Reshaping a nanobody against a Pedobacter cryoconitis isomerase

Starting nanobody: EVQLVESGGGLVQAGGSLRLSCAASGSVSNVRITGWYRQAPGKQRVVVASILSFGAIFYSNSVKGRFTISRDNAKNTVYLQMNSLKPEDTAVYYCWLAKRSGDKYWGQGTQVTVSS

Its target, the isomerase or one domain of it: MQTIEESITQYGKAWSTKGLENIKMALKNCWTPVSTYVDTQNDMITGIDDLAAHINELHEQTPGNKLQQLSKVDHHHNSGRFSWEFTGPDGKKIPGMDFLEFNDQNQITSIVGFFGPFTDL

Structure prediction before any mutation:
């Protein structure tokens, strides 16, 4: 059984992998048919097939984008968080953070993504 | 629910320029991404340029440095300035947008023909 850290690594590979079937394969062991994805730019996406299709379309629609994990996953009680960075083809960077929940098999059951830096006090 | 109307296509000599416009009307809220696709004769429709709702801009490698996408949010209009046109840019150009829901909308297309 893989660790949650390994699941997050596989999840990150899905976002950097080209080709719909390759993306599905990257999600196979870290995502489930009922897992949900949502962020500030996307309404809820459910399951492996729909998330893979979304990732594949994003690659087509935003050529040259890069998404990189910047932190280890910090987790407790089957919930976690990690930071990432989106880089456009012009080199501009947008930070972000994901909140996640995962099951006892360390499959990710939900991702809630936030774009942009935290707002200062 | 969203209607997209392209304009500005036509016939132009190689090395010339054209500016395409796309006016959006109807339910234009919750737009995630908008931009331009093109379809050359016998080819599949492919992305040319896109702009995300928060302003990030992307170009295909074949047009980078020659084409510029911009938008006027007050008019719900997106533009494509096409400079240094080449015969391989000949295609029907489609305005396109997607909402946060994943719903996608297409214009009818405008023909761009670049003669040598």
């Amino acid at each position: 059984m893989q660790t949650i850290e390994e699941s997050i690594t596989q999840y990150g590979k899905a976002w950097s992998t080209k080709g719909l079937e390759n993306i599905k394969m990257a999600l196979k062991n870290c995502w489930t048919p009922v897992s949900t994805y949502v962020d500030t730019q996307n309404d809820m996406i459910t399951g492996i097939d729909d998330l893979a299709a979304h990732i594949n379309e994003l690659h087509e629609q935003t050529p040259g984008n890069k998404l990189q994990q910047l932190s280890k996953v910090d987790h407790h009680h089957n919930s976690g968080r990690f930071s990432w960075e989106f880089t456009g083809p012009d080199g501009k960077k947008i930070p972000g953070m994901d909140f996640l929940e995962f099951n006892d098999q360390n499959q990710i059951t939900s991702i809630v993504g936030f774009f942009g830096p935290f707002t200062d006090l | 629910e969203v209607q997209l109307v392209e304009s500005g296509g036509g016939l132009v000599q190689a090395g010339g320029s054209l500016r395409l416009s796309c006016a959006a009307s109807g339910s234009v809220s919750n737009v995630r991404i908008t931009g331009w696709y093109r379809q050359a004769p016998g080819k599949q429709r492919v992305v040319v340029a896109s702009i995300l709702s928060f302003g990030a801009i992307f170009y295909s490698n074949s047009v980078k440095g020659r084409f510029t996408i911009s938008r006027d949010n007050a008019k719900n209009t997106v533009y494509l300035q096409m400079n240094s046109l080449k015969p391989e840019d000949t295609a029907v150009y489609y305005c396109w947008l997607a909402k946060r829901s994943g719903d996608k909308y297409w214009g009818q297309g405008t023909q761009v023909t670049v003669s040598s």

The nanobody sits with CDR1 near target Q41 and CDR2 against target T62, P63, F86 and P89, while CDR3 forms salt bridges to target D43 and E57. Numbering runs sequentially along each chain, without an antibody scheme.

Structures and outcomes alike are computed, inferred from a model's view of the interface rather than measured. Each step changes the reference, the best nanobody so far, and only improvements are kept.

1. In CDR3, R100 forms a salt bridge and a backbone hydrogen bond with target D43, which S101 only grazes. Should R100L+S101R be avoided? Prediction: yes, binding drops sharply. The model cannot place this variant reliably. Leucine cannot pair with an aspartate's charge, and an arginine next door may be no substitute.

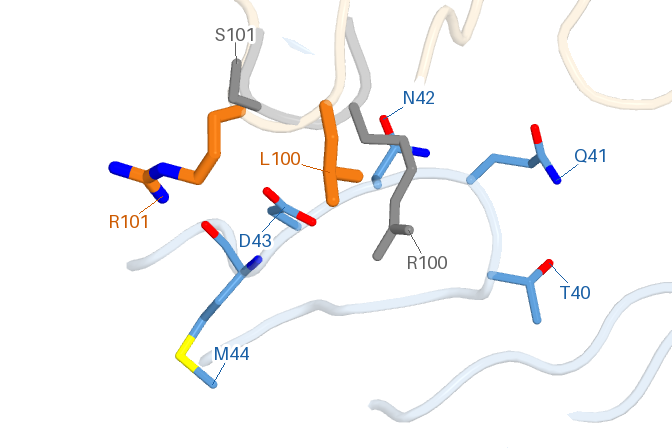
R100L+S101R laid onto the earlier pose near target Q41 and D43, with old side chains gray, new ones orange and target residues blue. These views use one predicted model apiece and draw its polar contacts as dashes; the text counts only contacts that most of the models share.

2. In CDR2, I57 brushes target P89, while F58 rests against target T62, P63, N65, F86, G88 and P89. Is I57T+F58V a weaker or stronger partner? Prediction: much weaker, it appears. No dependable pose emerges. Valine probably cannot cover the surface that the ring did.

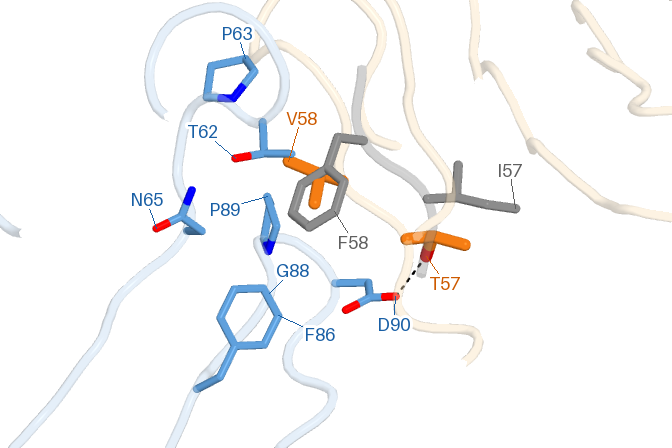
I57T+F58V near target P63, F86 and P89.

3. R32, in CDR1, lies against target Q41 and hydrogen-bonds to target N42 and Q61; F58 covers the patch around target P63. Which tag fits R32S+F58Y: better, worse or tie? Prediction: worse. S32 hardly reaches Q41. Y58 keeps T62, P63 and P89, binder L52 meets T62, and binder I57 gains backbone hydrogen bonds to target D90. Serine's short reach may outweigh those gains.

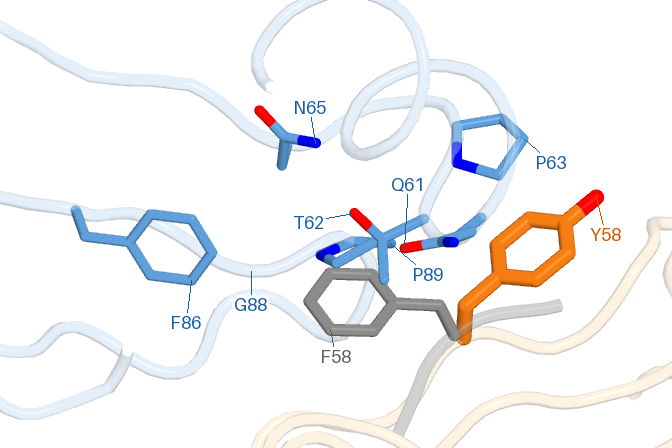
F58Y near target T62, P63 and P89.

4. F58 still covers that patch, and G102 in CDR3 has no lasting contact. Does F58Y+G102R disrupt association? Prediction: no, association is promoted, and this becomes the reference. Y58, L52 and I57 behave as in step 3, while R102 lies against target I45 and H54. Since both steps share Y58, the difference probably comes from keeping R32, adding R102's long side chain, or both.

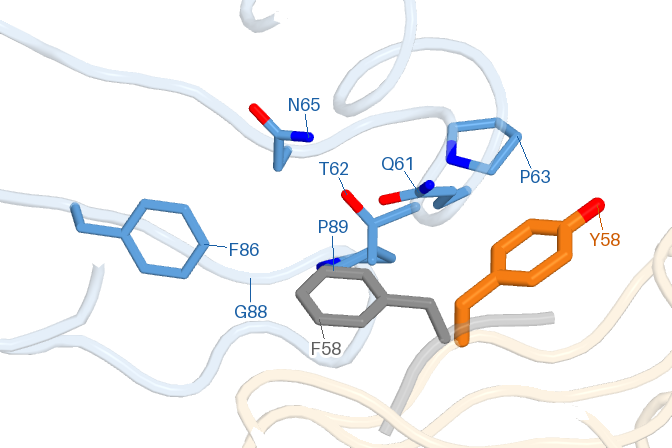
F58Y with target T62, P63 and P89 alongside.

5. R32 contacts target Q41 and Q61, L52 in CDR2 sits against target T62 and F86, and S101 skims target D43. Should R32N+L52F+S101E be avoided? Prediction: yes, binding falls steeply. With no trustworthy pose, the cause is open: lost reach at 32, a rigid ring crowding position 52, or an acid beside D43.

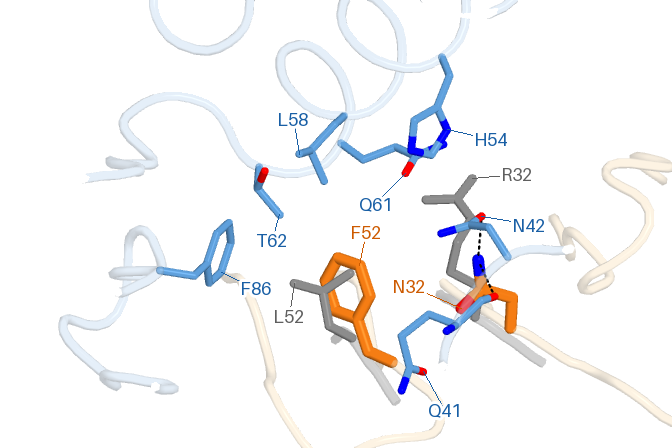
R32N+L52F near target Q41, Q61, T62 and F86.

6. S101 makes little contact, while K104 in CDR3 forms a salt bridge with target E57. Is S101Y+K104H a weaker or stronger partner? Prediction: weaker, it appears. Y101 spreads over target I45, D50, A53, H54 and E57, but H104 loses the salt bridge, and binder F54 and R100 leave target Q41. The new surface apparently fails to repay what it displaces.

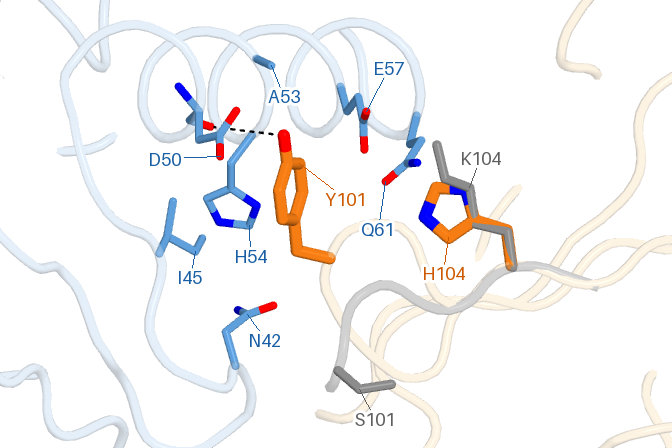
S101Y+K104H near target I45, H54 and E57, with the old binder laid onto the new pose.

7. In CDR2, A56 touches target K92, and Y58 rests on target T62, P63 and P89. Is A56N+Y58W better, worse or a tie? Prediction: far worse. N56 hydrogen-bonds to target D90 and the K92 backbone, but W58 loses T62 and binder F54 loses target F86. The larger residues may push CDR2 out of its seat.

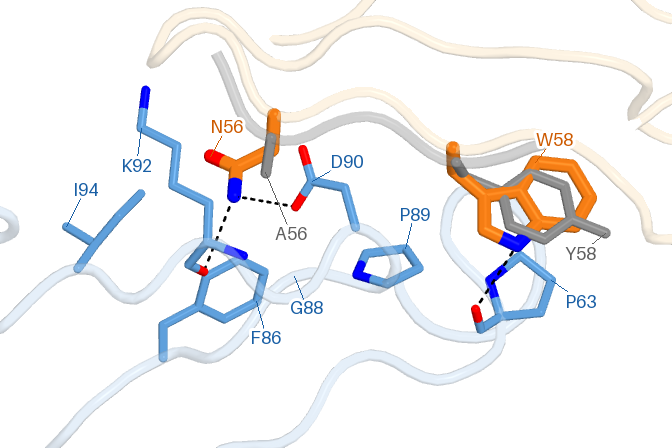
A56N+Y58W near target P63, P89, D90 and K92.

8. L52 contacts target T62 and F86, while F54, also in CDR2, lies against target Q41, F86, I94 and F115. Does L52M+F54I disrupt association? Prediction: no, it is promoted, and both changes join the reference. Each new residue keeps the same partners, and binder R32 leaves Q41, so the contacts do not explain the gain. Flexible methionine and compact isoleucine may simply fit this largely hydrophobic patch better.

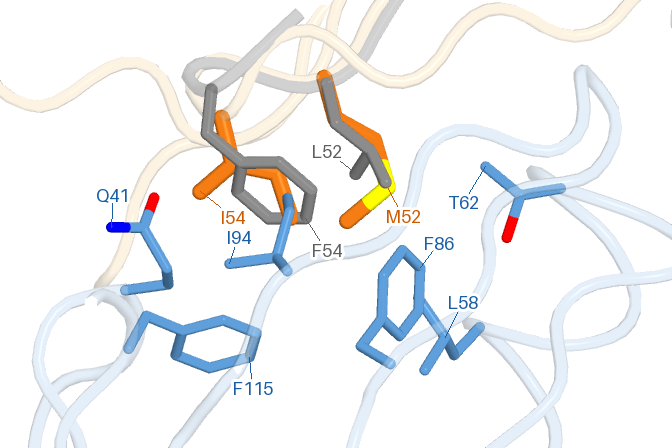
L52M+F54I near target T62, F86, I94 and F115.

9. R32 hydrogen-bonds to target Q61, S53 in CDR2 does so to target Q41, and A98 in CDR3 has no stable partner. Should R32M+S53R+A98K be avoided? Prediction: no, it boosts binding, and all three carry forward. M32 settles against Q41, which R53 only brushes. K98 forms a salt bridge with target E57 and a hydrogen bond to Q61, and binder R100 regains its bridge to target D43. The added charge pairing is a plausible cause, though no change is isolated.

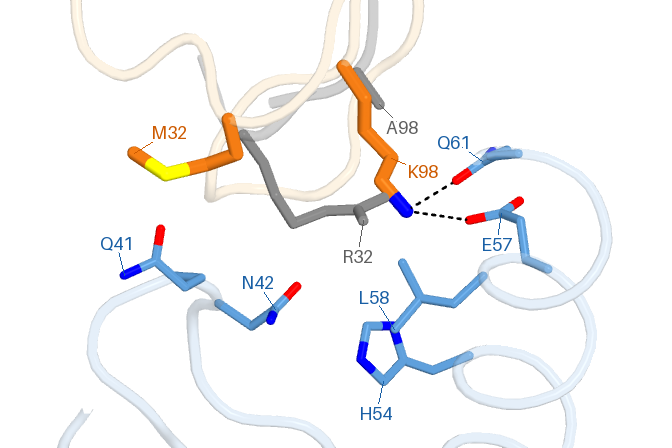
R32M+A98K near target Q41, E57 and Q61.

10. R53 and S101 lie at the fringe, grazing target Q41 and D43 respectively. Is R53L+S101L a weaker or stronger partner? Prediction: much weaker, it appears. L53 stays marginal and L101 presses against D43, while binder K98 loses target Q61 and binder R102 loses target H54. A greasy side chain beside an aspartate may unsettle CDR3.

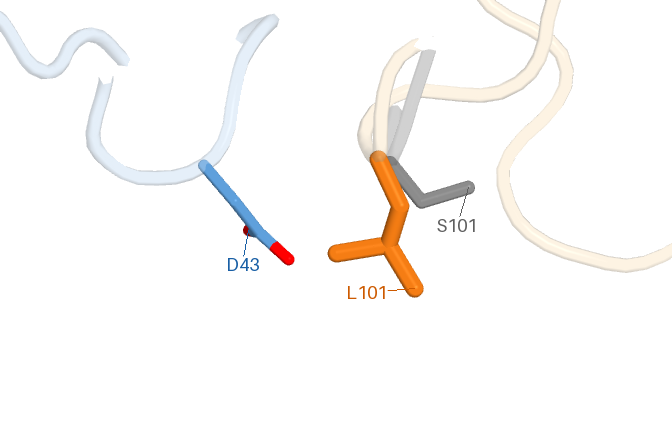
S101L beside target D43.

11. Y58 rests on target P63 and P89; R100 contacts target Q41 and N42 and pairs with D43. How does Y58A+R100E rate: better, worse or tie? Prediction: far worse. A58 still touches both prolines, though with much less side chain to bury. E100 keeps the backbone hydrogen bond but sets a negative charge beside D43, probably turning attraction into repulsion.

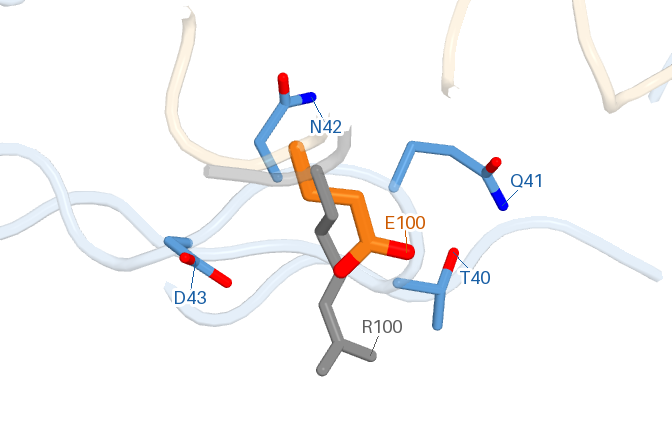
R100E near target Q41, N42 and D43.

12. In CDR2, S50 hydrogen-bonds to the backbone of target Q61, and G55 skims target D90 and K92; R100 holds target D43. Does S50P+G55N+R100P disrupt association? Prediction: yes, severely. No convincing pose is found. Proline has no hydroxyl, charge or backbone NH to offer, and it could distort either site.

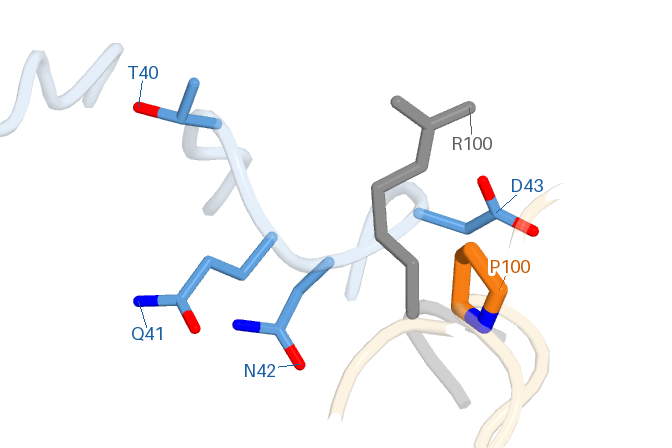
R100P near target Q41 and D43.

13. I57 hydrogen-bonds to target D90 through its backbone, and S101 just reaches target D43. Should I57V+S101V be avoided? Prediction: yes, binding drops greatly. V57 keeps hold of D90 and V101 meets target H54, while binder V47, A56 and K98 lose target P63, F86 and Q61 respectively. These scattered losses suggest a shifted fit, but hardly explain so large a fall.

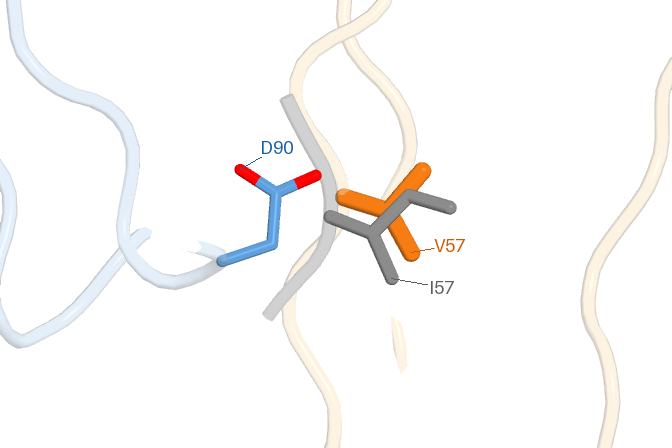
I57V beside target D90.

14. S50 bonds to the backbone of target Q61, and R100 grips the target's Q41–D43 loop. Is S50G+R100S a weaker or stronger partner? Prediction: far weaker, it appears. Neither new residue keeps a consistent contact, and binder R102 loses target I45. Binder M32 and R53 find new contacts, apparently too little to replace two polar anchors.

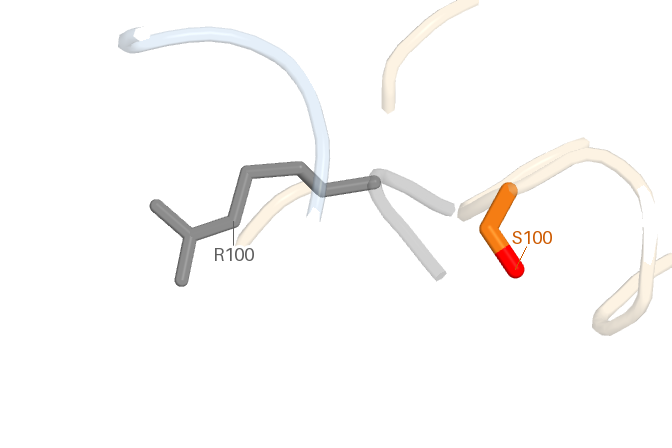
R100S, with the old binder laid onto the new pose and no target residue close enough to draw.

15. S50 makes its one hydrogen bond to target Q61, and R53 brushes target Q41. Is S50R+R53H better, worse or a tie? Prediction: far worse. R50 bonds to the backbone of target E60 and Q61, and H53 stays peripheral. However, binder V47, A56 and W96 lose target P63, F86 and Q61 respectively. Arginine may be too bulky for position 50, prying its neighbours away.

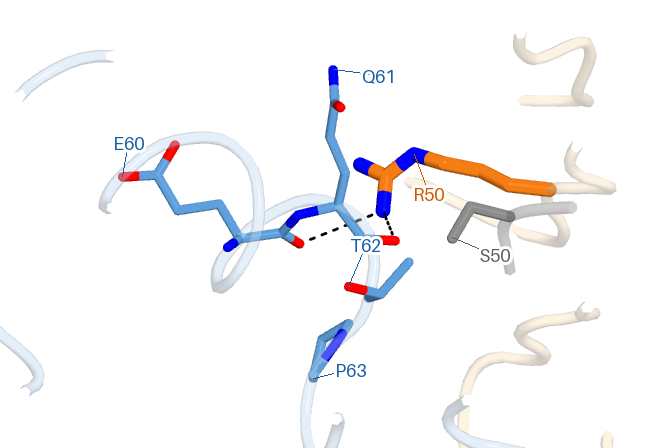
S50R near target E60, Q61 and P63.

16. R102 lies against target I45 and H54, and K104 pairs with target E57. Does R102Y+K104A disrupt association? Prediction: yes, it is weakened. Y102 keeps both partners and adds target N42 and D43, but A104 loses contact and binder K98 lets go of target Q61. Removing two positive charges near acidic target residues probably costs more than the ring gains.

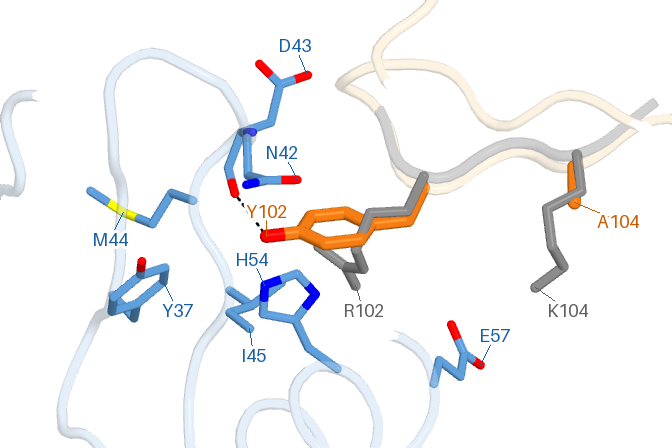
R102Y+K104A near target D43, I45, H54 and E57.

17. G55 sits at the edge of target D90 and K92, and S101 at the edge of target D43. Should G55S+S101E be avoided? Prediction: yes, binding drops. S55 leans on K92, while E101 brings a like charge close to D43. Repulsion is a likely cause, though glycine's backbone freedom may also matter.

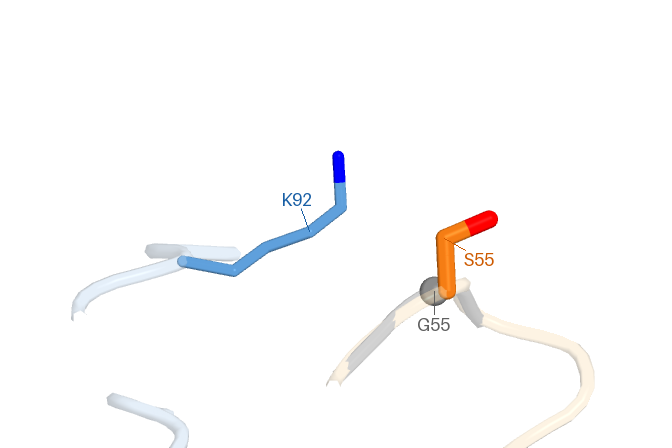
G55S beside target K92.

18. R53 scarcely contacts target Q41, while K104 holds its salt bridge to target E57. Is R53W+K104I a weaker or stronger partner? Prediction: much weaker, it appears. The model settles on no reliable pose. Isoleucine cannot form the bridge, and tryptophan may crowd the surface around Q41.

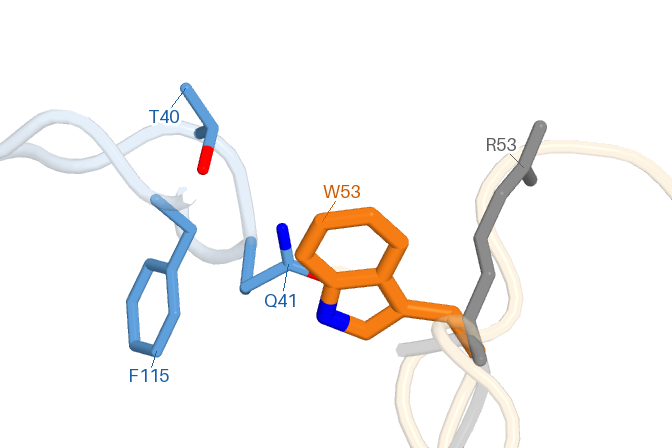
R53W laid onto the earlier pose near target T40, Q41 and F115.

The best design is the reference from step 9, carrying R32M+L52M+S53R+F54I+F58Y+A98K+G102R. Its modelled interface is confident, and it is predicted to be a far better partner than the start.

Final sequence: EVQLVESGGGLVQAGGSLRLSCAASGSVSNVMITGWYRQAPGKQRVVVASIMRIGAIYYSNSVKGRFTISRDNAKNTVYLQMNSLKPEDTAVYYCWLKKRSRDKYWGQGTQVTVSS

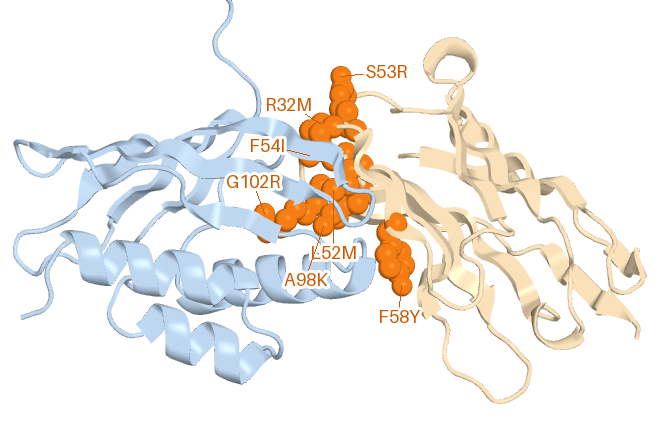
The final complex, with the target pale blue, the binder pale orange and side chains that differ from the start as orange spheres.

What does this target want? Changes always came in groups, so single positions are judged by inference. The predictions favor positive charge in CDR3: R100 against target D43, and K98 and K104 against target E57, with R102 reaching target I45 and H54. Every variant that replaced R100 or K104 fared worse.

In CDR2 they favor moderately sized hydrophobic side chains, M52 and I54, against target F86 and its neighbours. Position 58 seems to need a single aromatic ring over target P63 and P89, as variants with valine, alanine or tryptophan all fell far behind. Small, polar S50 suits the backbone of target Q61, and a long side chain at binder position 32 reaches target Q41.

The predictions argue against acids near target D43, extra bulk at binder positions 50, 56 and 101, and prolines at the polar anchors. They also favor keeping R53, G55 and I57, even though their side chains, where present, touch little. Above all, added contacts are not expected to help when they displace established ones.